The starting design, a 77-residue minibinder, lay with its β-sheet against a DUF1257 domain-containing protein from Richelia intracellularis.

Target: MSHFSTLRTKITDSEILTSSLNDLGIPVLINEDVRGYNGQHVCADIVAVLEGEYDLGWSRNADGSFDLIADLWGVAKKHNQTELINSINQKYAVNKTLKEVKQRGLQDANIKLVLK

Starting binder: QDLEKLNKYKYQIFYFYLEINNKGKENYLLVYVLFLFDSNGNLVDIFIYIKIISESEAINEEEIERKFEEFIKKLLQ

Computed backbone of the complex, before any changes:
């Protein structure tokens, strides 16, 4: 019996996802195993290597969006999984917005994120 | 009935500012982001609303809530 959960996401851009993980200081592996309970693992397209014995993974579906794949119970042993996932989603949205703004005619502008 | 469907979703609202200096002119974008989750924890939609402002201004929570309600109503049709 697998302890891995699969959650749908609306994440579609692997480069933005990868850069967002890097921005958060989370090491990224490509096409590698996600660590789970009792040495179990599954392969994912993108792996966030977490401190501890458990990782987060993302695998692209046929519709172009990513599923989140993880043993979330195991991740919760060392991390607040909800806060971690929210931080990744937020960084993804910031970076996606930056890309969209630059593409829409502000390619030469100096754009600075102002965190409040 | 439709109100009960709305109660089955969870959401997170997040906002940030972008400072834009383009050809010496300084402007700001105020960006609201809504993450919509179903009861199983799936992220089923991301709504991004961008407002152009000439300088930093206070967050208008009523505007955000109104835009969010409009979006949610369309999603549940």
């Amino acid at each position: 019996m697998s302890h891995f959960s699969t959650l749908r996401t609306k994440i579609t851009d692997s480069e933005i996802l990868t850069s967002s993980l890097n921005d958060l200081g989370i090491p990224v592996l490509i096409n590698e195993d996600v660590r789970g309970y009792n040495g179990q693992h599954v392969c994912a397209d993108i792996v966030a290597v977490l401190e501890g014995e458990y990782d987060l993974g993302w695998s692209r579906n046929a519709d172009g969006s990513f599923d989140l794949i993880a043993d979330l119970w195991g991740v919760a042993k060392k991390h607040n999984q909800t806060e971690l996932i929210n931080s990744i989603n937020q960084k993804y949205a910031v970076n996606k917005t930056l890309k969209e703004v630059k593409q829409r005619g502000l390619q030469d502008a100096n754009i600075k994120l102002v965190l409040k | 009935q439709d109100l009960e469907k709305l109660n089955k979703y969870k959401y997170q609202i997040f906002y940030f500012y972008l400072e834009i200096n383009n050809k010496g002119k300084e402007n700001y974008l105020l960006v609201y982001v809504l993450f919509l989750f179903d009861s199983n924890g799936n992220l089923v939609d991301i709504f991004i609303y961008i407002k152009i402002i000439s300088e930093s201004e206070a967050i208008n929570e009523e505007e955000i809530e109104r835009k969010f309600e409009e979006f949610i109503k369309k999603l549940l049709q």

All structures and binding outcomes here were computed, and none was measured. The binder's first strand paired with the target's through backbone hydrogen bonds, Y17 to V114, E19 to K112 and N21 to N110. Binder residues F14, F16, L18, L29, V31, V33 and F35 covered a target helix, and a binder loop at L43 met target R8 and T9. Each variant was compared with its parent, the best design so far.

## Variant 1

Y17L, E19D and I46E were made together, and the predicted outcome was a steep decline in binding. No reliable pose emerged. Binder Y17 and E19 had paired with the target strand, and I46 had rested against target K10. Leucine and aspartate favor strands less than the residues they replaced, which may have undermined the pairing.

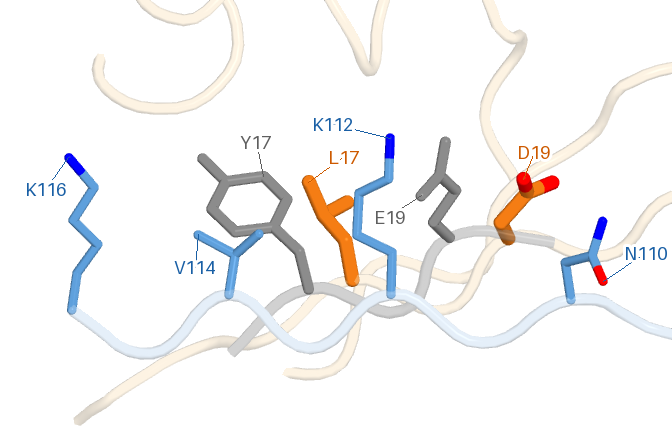
E19D and Y17L are shown near target K112 and V114, with old side chains gray, new ones orange and target residues blue. Here and below, any dashes link polar atoms that lie close in one sampled model; a bond that most other predictions lack is treated as absent in the text.

## Variant 2

The L18E, G41N, L43Q variant was modelled as much the weaker binder. It too could not be placed with confidence. Binder L18 had nestled against target L98 and L113, where burying a charge would probably be costly, although the two loop changes may also have hurt.

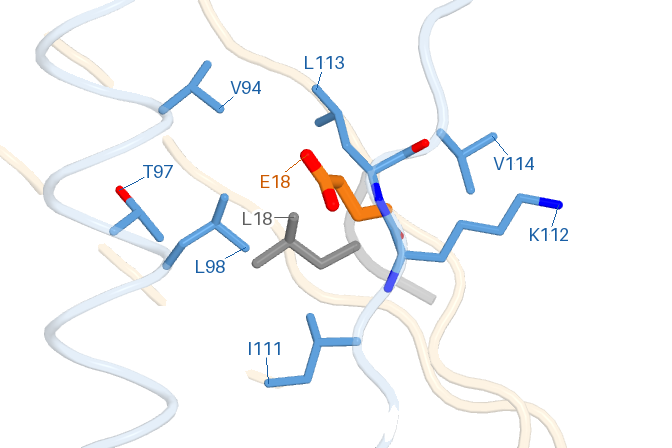
L18E, laid onto the parent's pose, is shown with target L98, I111 and L113.

## Variant 3

Introducing Q1N, N27F and F35L raised the predicted affinity. Binder F27 reached target L106, which N27 had not, plausibly covering exposed hydrophobic surface. The smaller L35 kept target N89 but released Q90 and A93, and position 1 stayed clear. Binder E19 also settled against target K112 and V114, and L43 added a backbone bond to K10. This variant became the parent.

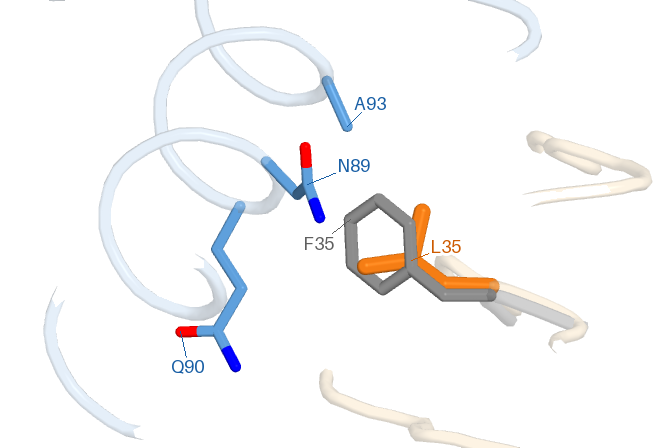
F35L is shown with target N89, Q90 and A93.

## Variant 4

Y15E with N21Y weakened the computed affinity. Binder E15 added a salt bridge to target K116, which Y15 had already touched, and Y21 kept the backbone bond to N110. However, binder E19 lost its packing against K112 and V114. An exposed salt bridge competes with water and may have offered little compensation.

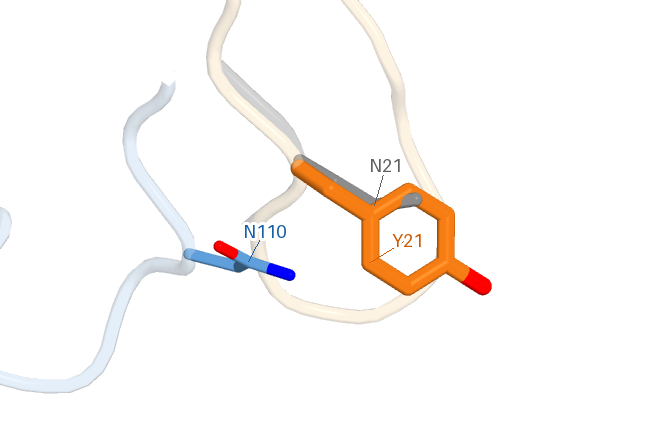
N21Y is shown beside target N110.

## Variant 5

N21L, F27T, L43A and I48M brought a large predicted decline. Binder L21 kept its backbone bond, but T27 no longer reached target L106. A43 lost the bonds to target R8 and K10, and M48 moved from K96 and T97 to A93. Binder F14 and L29 also left target V94 and V101, suggesting that the sheet had shifted.

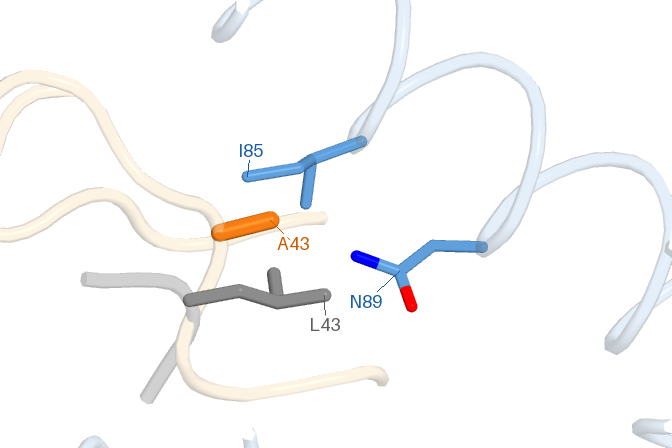
L43A is shown near target I85 and N89, with the parent laid onto the new pose.

## Variant 6

The N22W, V31L variant was expected to bind far more weakly. Its pose was uncertain. Binder N22 had fitted against target L106 and A109, and V31 against T97. Both replacements were larger, so crowding at either site was a possible cause.

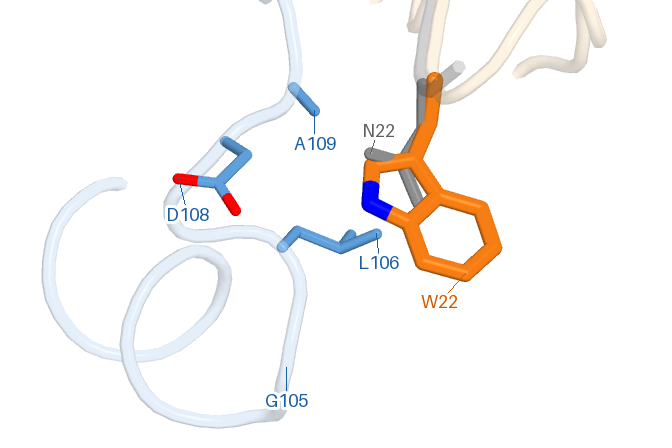
N22W is shown near target L106 and A109.

## Variant 7

Introducing F14Y and E61V sharply lowered the modelled affinity. The binder's Y14 hydrogen-bonded to the backbone of target Q90 but gave up V94, perhaps because its hydroxyl drew the ring away. V61 lost the salt bridge to target K116, and binder E19 again lost its packing.

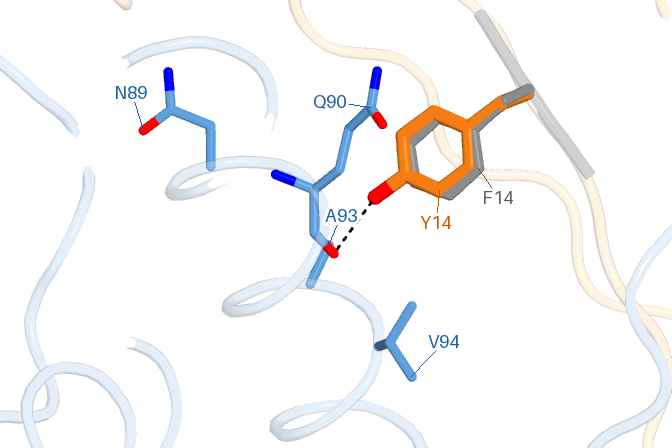
F14Y is shown with target Q90 and V94.

## Variant 8

Y15W with F37Y improved the predicted affinity. Binder W15 lay against target K116, as tyrosine had. F37 had only grazed target N89, whereas Y37 hydrogen-bonded to N86 and N89, whose amides suit a hydroxyl. Binder L35 and L43 gained contacts with Q90 and N89, respectively, while Q12 lost a bond to N86 and I48 left T97. Both changes were carried forward.

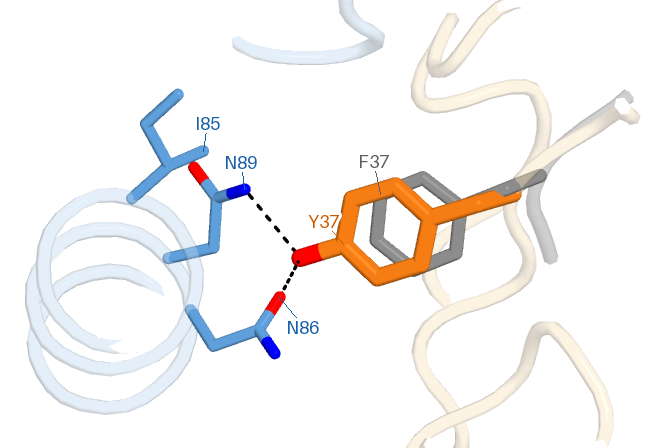
F37Y is shown with target N86 and N89.

## Variant 9

W15Y and V44L were made next, with essentially no change in computed binding. Either ring at binder position 15 covered target K116, and L44 only brushed K10, as valine had. Binder L43 lost its bond to K10. Tolerance of the reversion hinted that Y37 explained more of the previous gain. The parent was kept.

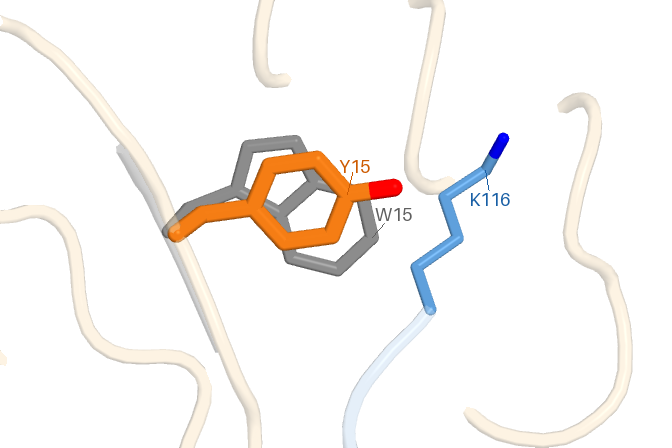
W15Y is shown beside target K116.

## Variant 10

The I20L, F27W, L43N, I50L variant was predicted to be a far weaker binder. Binder positions 20, 22 and 27 all lost target L106. N43 kept the backbone bond to R8 but not to K10, and L50 stood clear. Binder F14 and L29 slipped off V94 and V101. Shape apparently mattered as well as hydrophobicity.

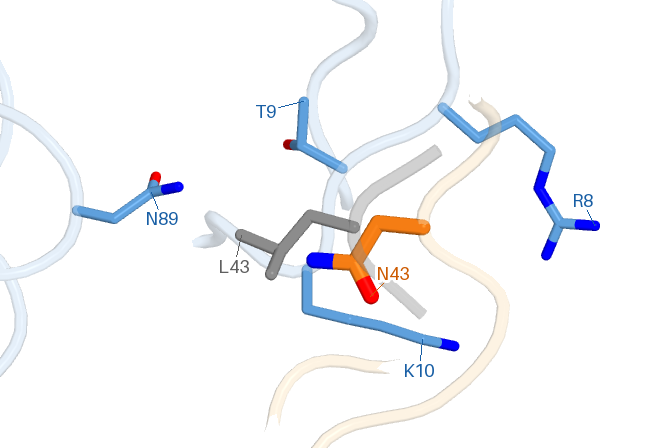
L43N is shown with target R8, T9, K10 and N89.

## Variant 11

Introducing K5T, N21D, D45E and F71W raised the modelled affinity. Binder D21 kept the backbone bond to target N110, E45 still only skimmed K10, and T5 and W71 lay away from the target. The sole new contact, binder I50 against T97, explained little. All four changes entered the parent.

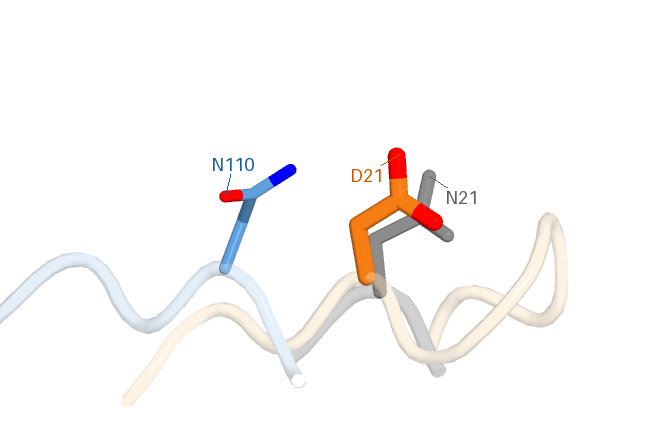
N21D is shown beside target N110.

## Variant 12

N22D with K51E greatly weakened the expected affinity. Binder D22 touched target L106 and A109, as asparagine had, and position 51 made no steady contact before or after. Binder Y17 gained K116, while I50 lost T97 and E61 its packing against K116. These shifts hardly accounted for so large a fall.

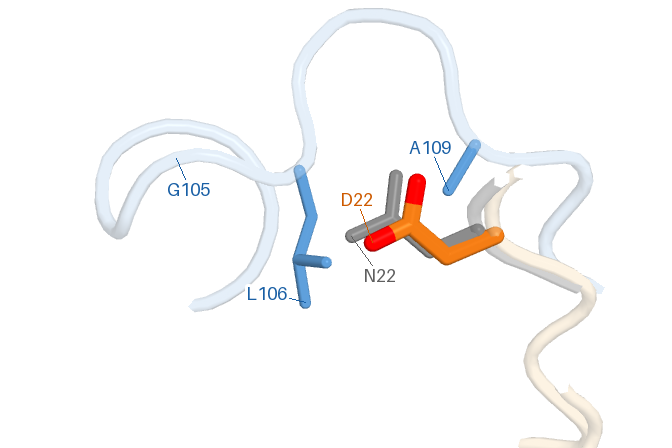
N22D is shown with target G105, L106 and A109.

## Variant 13

N22D was paired with V44L, and predicted binding stayed about the same. Binder D22 again kept its contacts, and L44 remained peripheral. Binder E45 gained a salt bridge to target K10 as L43 lost its bond there. This pointed to K51E as the likelier cause of the preceding decline, perhaps through the binder's own fold. The parent was retained.

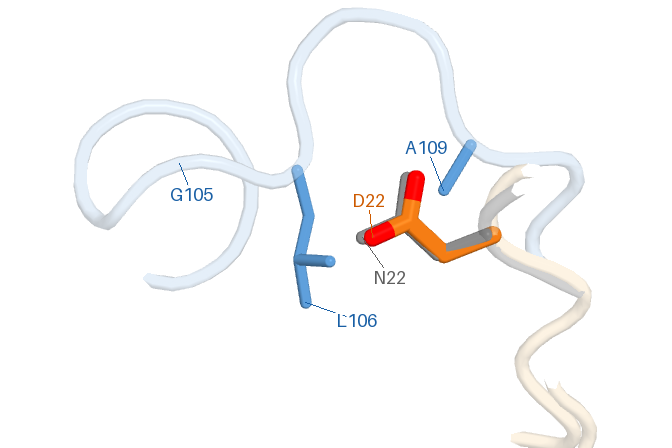
N22D is drawn near target L106 and A109.

## Variant 14

The Y17W, N22I, V31T, V44E variant was computed to bind much more weakly. Binder W17 and T31 kept their partners, target V114 and T97, while E44 gained a salt bridge to R8 and Q12 new hydrogen bonds. But binder I22 and I20 lost L106, and E19 lost its packing. The polar gains seemingly could not replace those contacts.

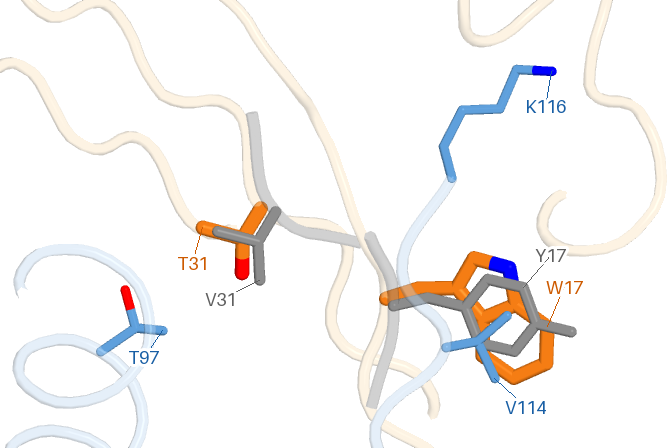
Y17W and V31T are shown with target V114 and T97.

## Variant 15

Introducing W15Y, D21Q, V44Y and I46E steeply lowered the predicted affinity. Binder Y15 now only grazed target K116, Q21 kept its backbone bond, and Y44 bonded to K10. E46 traded packing against K10 and Y92 for a salt bridge to K96, probably a poor exchange. Binder F14 also left V94, and E19 left K112 and V114.

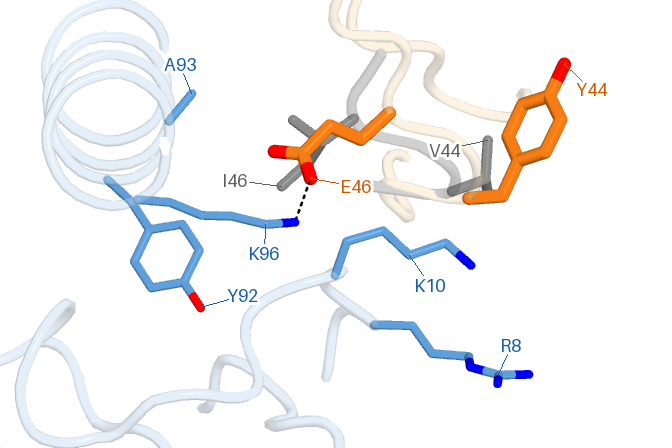
I46E and V44Y are shown with target K10, Y92 and K96.

## Variant 16

N40K, E63K and F68K greatly weakened the modelled affinity. Binder position 40 still only skimmed target L7, the other two made no steady contact, and E61 lost its packing against K116. Contacts explained little. Added positive charge may have repelled the target's lysines, or losing F68 may have destabilized the binder.

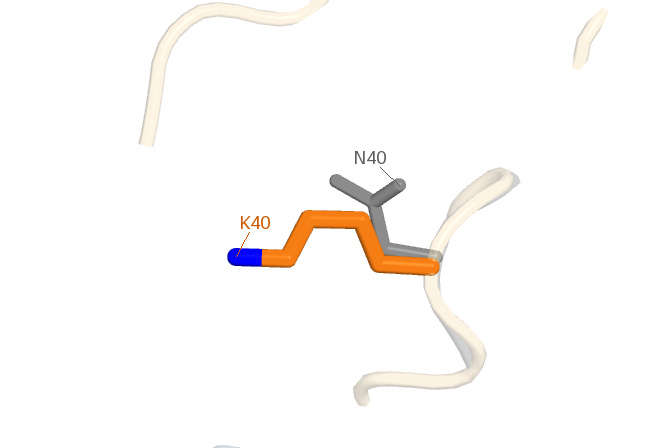
N40K is shown, with no target residue close enough to draw.

## What the target wants

Variant 11 was the best overall, carrying Q1N, K5T, Y15W, N21D, N27F, F35L, F37Y, D45E and F71W. It was predicted to bind far better than the start, with a confidently modelled interface.

Final binder: NDLETLNKYKYQIFWFYLEIDNKGKEFYLLVYVLLLYDSNGNLVEIFIYIKIISESEAINEEEIERKFEEWIKKLLQ

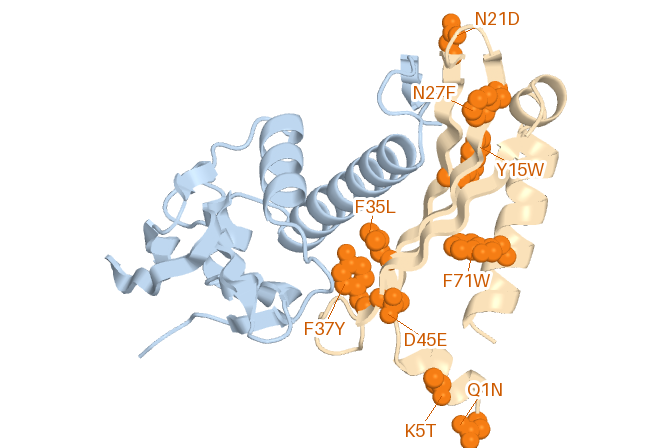
The final complex shows the target pale blue, the binder pale orange and the changed side chains as orange spheres.

The predictions favored backbone pairing from binder positions 17, 19 and 21 to target V114, K112 and N110, with E19 lying across its partners. Beside this they favored a hydrophobic face: binder F14, F16 and L18 against target V94, L98 and L113, L29 and V31 against V101 and T97, and I20 and F27 around L106, with a compact residue at 22.

At the edges, they favored binder Y37's hydroxyl at target N86 and N89, L43 holding the loop against R8 to K10, I46 against Y92, and an aromatic at 15 plus E61 beside K116.

They disfavored variants that put charge into hydrophobic sites, enlarged snug residues, traded packing for exposed salt bridges or added several lysines. Because changes always came in groups, these preferences remain inferences.